Fitting an antibody to coronamic acid synthetase

A protein surface that mixes oily side chains with charged ones poses an awkward chemical problem. A binder has to shield the oily parts from water without burying a charge that has no partner. Our site on coronamic acid synthetase, from Pseudomonadota, is such a surface, with leucines and aromatic rings lying near arginines and aspartates. All the structures and binding effects described here are computed, and none is measured.

The target sequence: MTEQVFRSIDHVAYATRDAARAAAFYEALGFEKIVDAQPIEAFGVHITKLRSPVGEIVELVEPFRDNSVVSRLLLDVEACLYHVAFRVDDMTLAGQALRAQGALTITEPMDIPYPATPAHRTMKASHMYHPSIGLFEITG

The starting antibody Fv: VH: QVQLQESGPGLVKPSQTLSLTCTVSGYFDNPFFFWNWIRQHPGKGLEWIGYIRYRGTTNYNPSLKSRVTISRDTSKNQFSLKLSSVTAADTAVYYCARQVFIFWYWGQGTLVTVSS VL: DVVMTQSPLSLPVTLGQPASISCRSSQSFLDENGSSSVEWFQQRPGQSPRLLIYGASSLISGVPDRFSGSGSGTDFTLKISRVEAEDVGVYYCYQFLGHSATFGQGTKLEIK

Predicted complex (target, then binder):
Amino acid sequence: MTEQVFRSIDHVAYATRDAARAAAFYEALGFEKIVDAQPIEAFGVHITKLRSPVGEIVELVEPFRDNSVVSRLLLDVEACLYHVAFRVDDMTLAGQALRAQGALTITEPMDIPYPATPAHRTMKASHMYHPSIGLFEITG
Amino acid sequence: QVQLQESGPGLVKPSQTLSLTCTVSGYFDNPFFFWNWIRQHPGKGLEWIGYIRYRGTTNYNPSLKSRVTISRDTSKNQFSLKLSSVTAADTAVYYCARQVFIFWYWGQGTLVTVSS
Amino acid sequence: DVVMTQSPLSLPVTLGQPASISCRSSQSFLDENGSSSVEWFQQRPGQSPRLLIYGASSLISGVPDRFSGSGSGTDFTLKISRVEAEDVGVYYCYQFLGHSATFGQGTKLEIK
């Protein structure tokens, strides 16, 4: 609690109507697809993740139904910036600290079914909002 | 937490314009926030009236569209409903609500009676 | 326009017994990638509506797990495995399609 709340930037997420085409763009620039169209049923989206040659992660969020978390963002555009996601050590403590700084919790932490990784076999995500920085996500 | 509160006259005469204001603890003008009006007739269900969103863009229930105007005053953290040419059929509890993605936060509701 | 039809409209239930509410959307085949989904709202007497279930089957934090939702396409169901006194109220299904939102007629749940 006396340390930094955010450990690192986990990824930058874009909403897109066509994740396959967007992924092809990044792959042509040397990015490696590490998660391919993983469904997140609760949010009505497929998640694609790409890793840059230097290790930065771009996440492409594609709706598969009209009432997904990104459908309203895409009403007038083909793609847009959605959020920056920050890695935290403890989702509950981080959420409390961020709310004390004036952030709003938009979605409570929920499990995201990503492929297993050495650091995180099960990861949680929570959307939050602060008037000074907009929508962001915490994950841990 | 977000607070939303409806205000306006509780009694409106037929053929007049019903006018309500929602005061919010923070009105955010960006693509994520949708600001809704919903009503509930006595003994009947909920009816979505419309929303106002980013840059003042509105969408209305097609059955009410010809009589509805939703507007905002962002400097006062308010958005408002006007419903013209009211009849007794417009008697209802009127709610304002904030929507982000598919999640809703509702005001307490205010009863508006249309009567001579 | 989309019409959401709920059944039953009135549901008297004995405490501790299950309850089931269905919702049908008049939506056609506008979604090329498959399914529409619904949200379920609960309105207790004298209170504003609150969201219970989103994405047809995902519970909002704090909603008891005796509530469940299922369905896809045009047919959806809300179930309460064991009705408690606090469950009295009106239940609405809801869809946001295109630029419009639509509620079902509501199902009034009462204790017998």
């Amino acid at each position: 609690m006396t340390e930094q709340v955010f450990r690192s930037i986990d990824h930058v997420a874009y909403a897109t109507r066509d994740a396959a085409r967007a992924a092809a763009f990044y792959e042509a620039l040397g990015f490696e697809k590490i998660v391919d169209a993983q469904p997140i049923e609760a949010f009505g989206v497929h998640i694609t993740k790409l890793r840059s040659p230097v290790g930065e992660i771009v996440e492409l969020v594609e709706p598969f139904r009209d009432n997904s978390v990104v459908s309203r963002l895409l009403l007038d555009v083909e793609a847009c910036l959605y959020h920056v996601a920050f890695r935290v050590d403890d989702m509950t403590l981080a959420g409390q600290a961020l709310r004390a700084q004036g952030a709003l919790t938009i979605t409570e932490p929920m499990d995201i079914p990503y492929p297993a990784t050495p650091a995180h076999r099960t990861m949680k995500a929570s959307h939050m909002y602060h008037p000074s920085i907009g929508l962001f996500e915490i994950t841990g | 937490q977000v607070q939303l509160q409806e205000s306006g006259p509780g009694l409106v005469k037929p053929s007049q314009t019903l006018s309500l204001t929602c005061t919010v603890s923070g009105y955010f003008d960006n693509p994520f926030f949708f600001w809704n009006w919903i009503r509930q007739h006595p003994g009947k269900g909920l009816e979505w009236i419309g929303y106002i969103r980013y840059r003042g863009t509105t969408n209305y229930n097609p059955s009410l569209k010809s009589r509805v105007t939703i507007s905002r005053d962002t400097s006062k953290n308010q958005f408002s409903l006007k419903l013209s040419s009211v009849t007794a059929a417009d008697t209802a509890v009127y709610y304002c609500a904030r929507q982000v993605f598919i999640f809703w936060y509702w005001g307490q509701g205010t009863l508006v009676t249309v009567s001579s | 326009d989309v019409v959401m039809t709920q059944s039953p409209l009135s549901l008297p239930v004995t405490l501790g017994q299950p309850a089931s509410i269905s919702c049908r959307s008049s939506q056609s085949f506008l979604d090329e990638n498959g399914s529409s989904s619904v949200e379920w709202f609960q309105q207790r007497p004298g209170q504003s509506p609150r969201l219970l279930i989103y994405g047809a089957s995902s519970l909002i934090s704090g909603v008891p797990d005796r509530f469940s939702g299922s369905g896809s396409g045009t047919d959806f169901t809300l179930k309460i495995s064991r009705v408690e006194a606090e469950d009295v109220g009106v239940y609405y299904c809801y869809q946001f399609l295109g630029h419009s939102a639509t509620f079902g007629q509501g199902t009034k749940l009462e204790i017998k």

Binder residues are marked HC for heavy chain or LC for light chain, and numbered sequentially along each chain. Residues without a prefix belong to the target. Each trial is compared with the baseline, the best design up to that point.

Trial 1 combines T to K at HC position 57, in CDR-H2, with S to Q at LC position 36, in CDR-L1. Neither original residue has a steady contact with the target. Should this variant bind worse than the baseline?

Prediction: No, it should bind better, and both substitutions carry forward. HC K57 lies against D76 and forms a salt bridge with it, while LC Q36 makes no steady contact. The new charge pair is a plausible explanation, but neither substitution is tested alone.

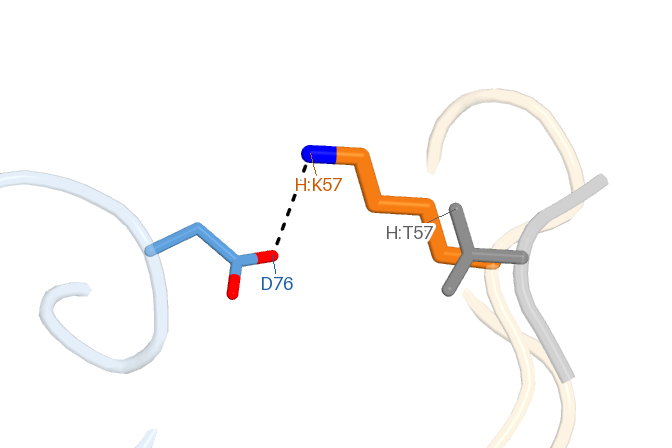
T to K at HC position 57 beside D76, with the old side chain in gray, the new one in orange and target residues in blue. Throughout, dashed lines are the polar contacts of just the one model drawn; a bond that most other predictions lack is treated as absent in the text.

Trial 2 is Q to Y at HC position 99, in CDR-H3, where the glutamine only grazes R72. Is this substitution expected to be deleterious to binding?

Prediction: Yes, strongly, so the baseline stands. The tyrosine rests against R72 and hydrogen bonds to it, while HC R53 loses touch with L75. The new contacts look attractive and do not explain the drop. Perhaps the ring is hard to accommodate among its present neighbors.

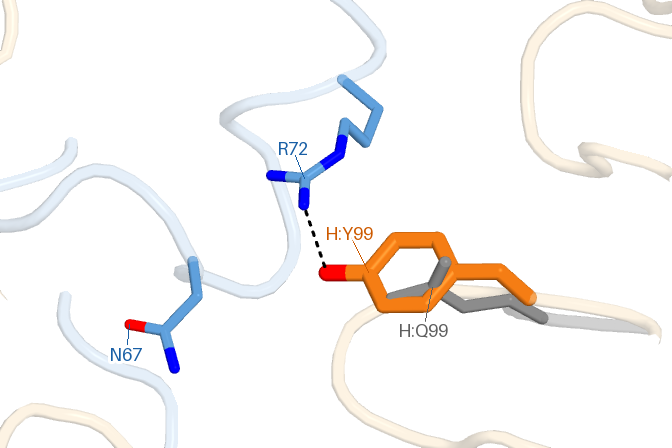
Q to Y at HC position 99, shown with target N67 and R72.

Trial 3 is G to L at LC position 55, in CDR-L2. The glycine has only a glancing contact with R65. Is the variant predicted to bind less well?

Prediction: Yes, much less well, and it is dropped. The leucine presses against F43, R65 and N67, and HC R53 again loses L75. A bulky side chain may crowd this largely polar spot, or the loop may need a backbone shape that glycine adopts more easily.

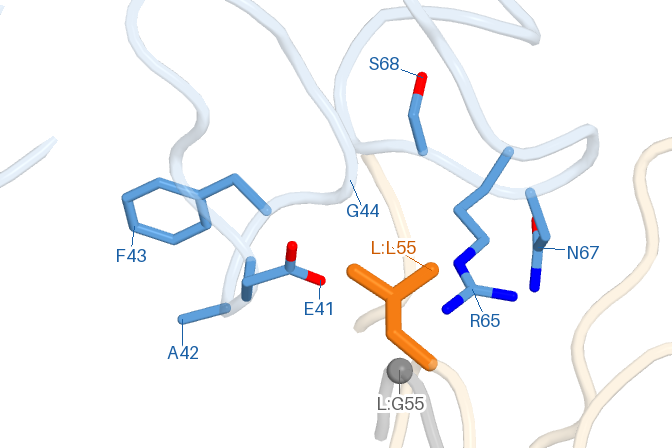
G to L at LC position 55, with nearby target residues including F43, R65 and N67.

Trial 4 is L to I at LC position 97, in CDR-L3, where the leucine sits against D66. Does this reduce the modelled affinity?

Prediction: No, it raises it, and the isoleucine joins the baseline. It scarcely reaches D66, but LC Q36 now hydrogen bonds to that residue's backbone. HC F101 also regains contact with L135, and HC I102 with N67. Easing a hydrocarbon away from a carboxylate may let the surrounding loops settle more comfortably.

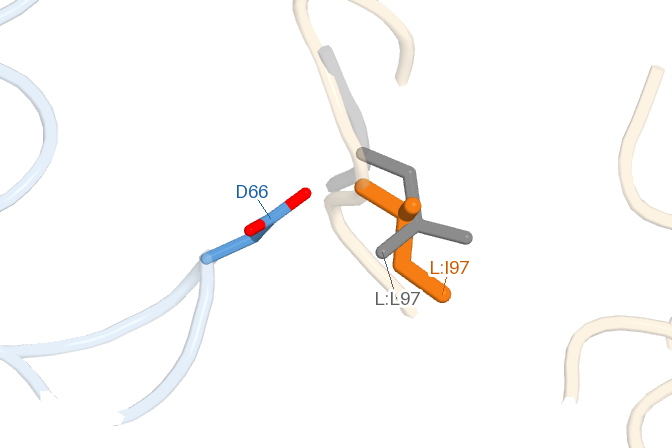
L to I at LC position 97, next to target D66.

Trial 5 is R to V at HC position 53, in CDR-H2. The arginine leans on L75 and forms a salt bridge with D76. Should we expect weaker binding?

Prediction: Yes, far weaker, so the arginine stays. The valine touches R72 instead, and the whole pose shifts, with HC Y27 replacing HC F28 against L104 and Y129. Valine has neither the reach nor the charge to pair with D76, which suggests that this salt bridge helps anchor the antibody.

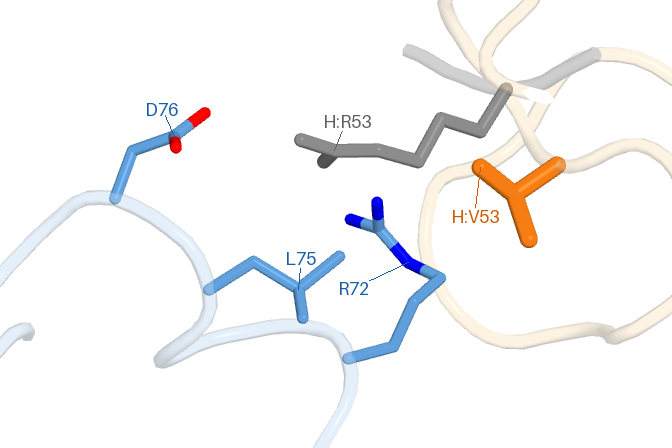
R to V at HC position 53, shown with target R72, L75 and D76.

Trial 6 is Y to F at LC position 94, in CDR-L3. The tyrosine brushes N67 and R72. Is removing its hydroxyl deleterious in the model?

Prediction: No, it is about neutral, and the baseline is unchanged. The phenylalanine has no steady target contact. Around R72, a backbone hydrogen bond from HC F101 disappears while HC Q99 gains a hydrogen bond and HC Y51 moves into contact, so gains and losses may cancel.

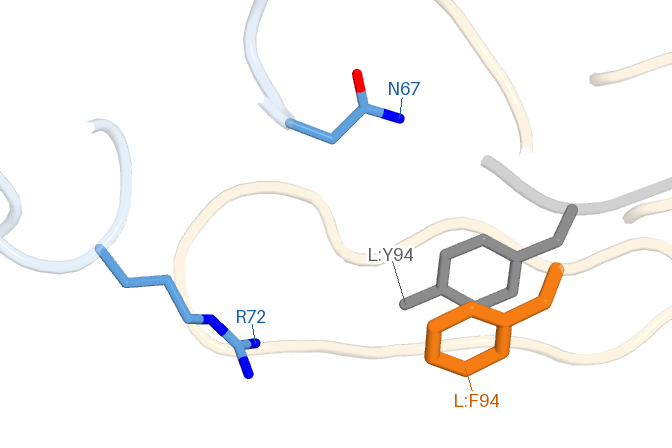
Y to F at LC position 94, near target N67 and R72.

Trial 7 is Q to D at HC position 99, where the glutamine still only skims R72. Is this variant expected to bind less well?

Prediction: No, about as well, and it is not adopted. The aspartate forms a salt bridge with R72, but LC F96 loses its contact with that arginine and HC F101 leaves L135. The charge pair may only just repay those losses and the cost of stripping water from a carboxylate.

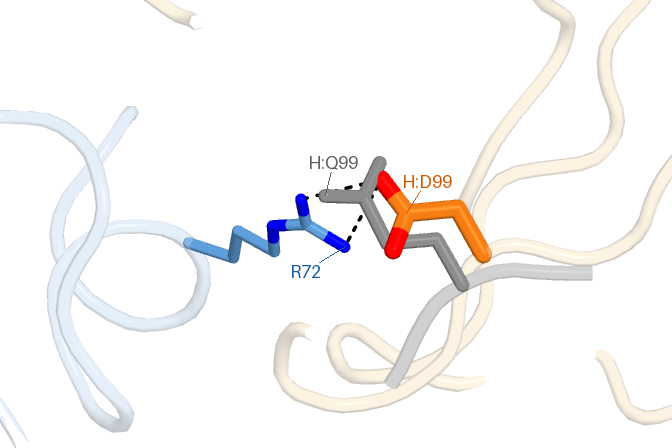
Q to D at HC position 99, beside target R72.

Trial 8 pairs K to N at HC position 57 with G to H at LC position 98, in CDR-L3. The lysine has its salt bridge with D76, and the glycine's backbone hydrogen bonds to D66. Do these substitutions reduce the computed affinity?

Prediction: Yes, sharply, and both are discarded. HC N57 hardly reaches D76, and LC H98 hardly reaches D66. Farther away, HC F28 leaves L104 and Y129, and HC F32 leaves Y82. Losing either aspartate interaction could be costly, and this trial cannot separate them.

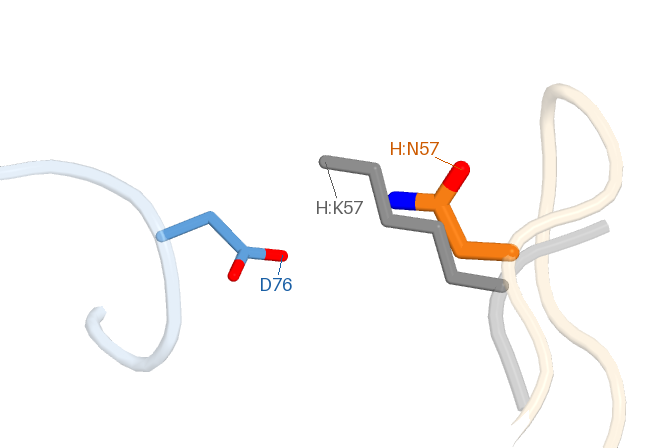
K to N at HC position 57, shown with target D76.

Trial 9 is E to Q at LC position 39, in CDR-L1, where the glutamate hydrogen bonds to N67. Should the neutral amide bind worse than the baseline?

Prediction: Yes, worse, so the glutamate remains. The glutamine makes no steady contact, and although the LC S37 backbone picks up a hydrogen bond to N67, LC Q36 loses its bond to the D66 backbone. A carboxylate is a stronger acceptor than an amide and probably holds the asparagine better.

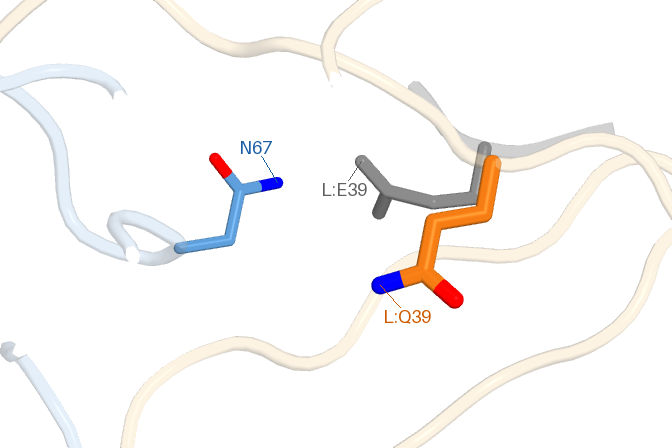
E to Q at LC position 39, next to target N67.

Trial 10 is F to S at HC position 103, in CDR-H3. The phenylalanine lies across T107 and M110. Is the substitution predicted to be deleterious?

Prediction: No, it is advantageous, and the serine enters the baseline. It nestles against I106 and hydrogen bonds to its backbone. In CDR-H1, HC Y27 takes over L104 and Y129 from HC F28 and bonds to the G102 backbone, while HC F32 leaves Y82. A small polar residue seems to allow a closer approach to the exposed main chain than the ring does.

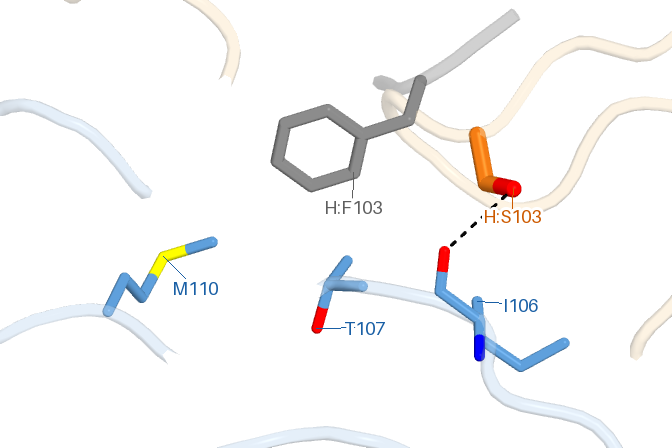
F to S at HC position 103, with target I106, T107 and M110.

Trial 11 is F to L at LC position 29, in CDR-L1. This phenylalanine has no steady contact with the target. Does the variant bind less well in the model?

Prediction: Yes, far less well, and it is set aside. The leucine makes no steady contact either, and the interface contacts do not explain the loss. The ring may support the shape of CDR-L1 from within.

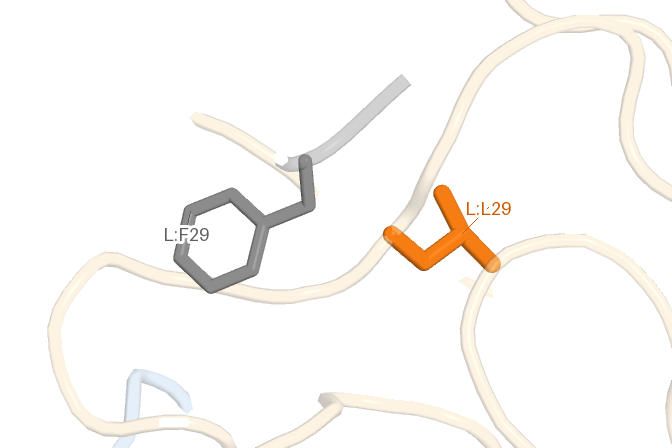
F to L at LC position 29, with the old binder laid onto the new pose and no target residue close enough to draw.

Trial 12 is S to H at LC position 61, in CDR-L2, where the serine just grazes E108. Does this lower the predicted affinity?

Prediction: No, it leaves it about as is, and the baseline keeps its serine. The histidine rests against E108 without forming a salt bridge. A contact like this, probably at the wet rim of the interface, may be worth little.

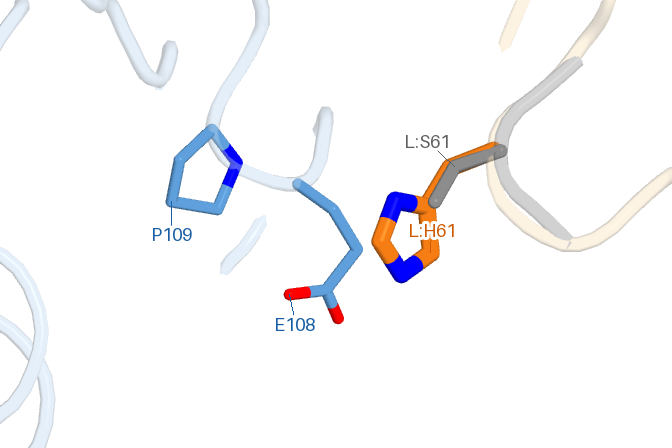
S to H at LC position 61, near target E108 and P109.

Trial 13 is S to N at LC position 35, in CDR-L1. The serine touches F64, and its backbone hydrogen bonds to R65. Should this variant bind worse?

Prediction: No, about the same, and it is not carried forward. The asparagine keeps the F64 contact but lacks the bond to R65. That bond appears dispensable, with either small polar residue serving here.

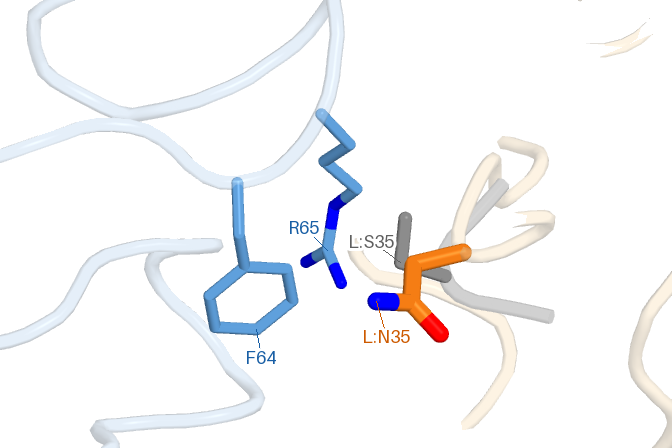
S to N at LC position 35, shown with target F64 and R65.

Trial 14 is F to L at HC position 33, in CDR-H1, where the ring sits against I106 and Y129. Is this expected to be deleterious?

Prediction: Yes, severely, so the phenylalanine stays. The leucine only brushes Y129, and HC Y27 loses its hold on G102, L104 and Y129. Leucine is hydrophobic too, but it seems to lack the broad, flat face needed to cover this patch and steady its neighbor.

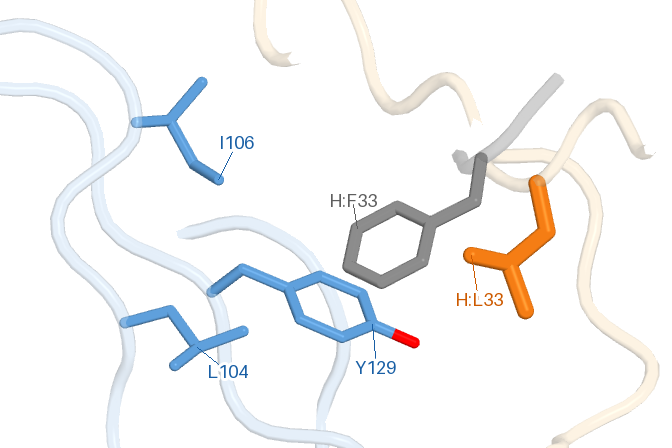
F to L at HC position 33, with target L104, I106 and Y129.

Trial 15 returns to Q to Y at HC position 99, now on a baseline containing LC I97 and HC S103. The glutamine again makes only slight contact with R72. Is the variant predicted to bind less well?

Prediction: No, it binds better and becomes the baseline. The tyrosine lies against R72, this time without a hydrogen bond. HC F32 trades L73 for Y82, HC F34 moves from L75 to L73, and HC F33 adds L104. Aromatic rings pair well with arginine's flat charged group, but this same substitution fares badly in trial 2, so the benefit evidently depends on context. The smaller HC S103 may make room, although LC I97 could also contribute.

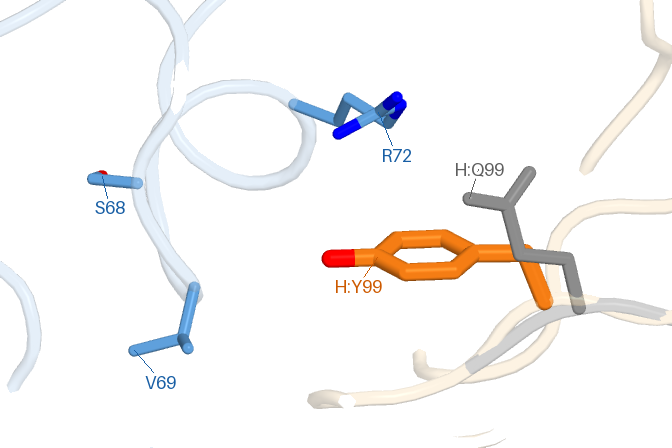
Q to Y at HC position 99, shown with target S68, V69 and R72.

Trial 16 is N to I at HC position 30, in CDR-H1, where the asparagine lies against Y129. Does this reduce the computed affinity?

Prediction: Yes, greatly, and the asparagine is retained. The isoleucine still touches Y129, but HC F33 loses that residue, and HC F32 slips from Y82 and G134 back to L73. The branched side chain may distort the loop that positions these rings.

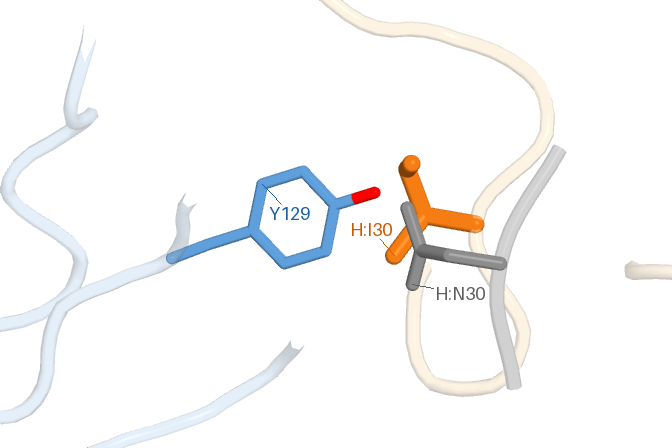
N to I at HC position 30, beside target Y129.

The best design overall is the one from trial 15, which is predicted to bind far better than the start, with a confidently modelled interface. It carries HC K57, Y99 and S103, together with LC Q36 and I97.

Its sequence: VH: QVQLQESGPGLVKPSQTLSLTCTVSGYFDNPFFFWNWIRQHPGKGLEWIGYIRYRGKTNYNPSLKSRVTISRDTSKNQFSLKLSSVTAADTAVYYCARYVFISWYWGQGTLVTVSS VL: DVVMTQSPLSLPVTLGQPASISCRSSQSFLDENGSQSVEWFQQRPGQSPRLLIYGASSLISGVPDRFSGSGSGTDFTLKISRVEAEDVGVYYCYQFIGHSATFGQGTKLEIK

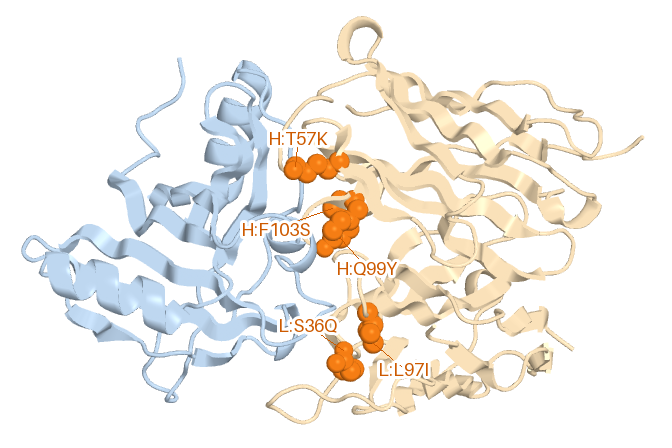
The whole final complex, with the target in pale blue, the binder in pale orange and side chains that differ from the start as orange spheres.

The predictions favor aromatic cover for the target's hydrophobic surface. HC Y27, F32 and F33 spread over Y82, L104, I106, Y129 and L135, with HC N30 alongside, while HC F101 and I102 meet F43 and T107. At HC position 103, they favor a small hydrogen bonding residue that reaches the I106 backbone.

On the polar side, they favor HC R53 opposite D76, LC E39 opposite N67, and the LC G98 backbone against D66. HC K57 comes from a favorable pair of substitutions, but its salt bridge is not among the final model's contacts. R72 is flanked by the rings of HC F34, HC Y99 and LC F96, though that tyrosine pays off only once LC I97 and HC S103 are present.

The predictions argue against bulk at LC position 55, isoleucine at HC position 30, removing the charge of HC R53 or LC E39, and swapping the rings of HC F33 or LC F29 for leucine. An added contact is not enough in these models, which seem to reward a side chain only when the loops around it can also sit well.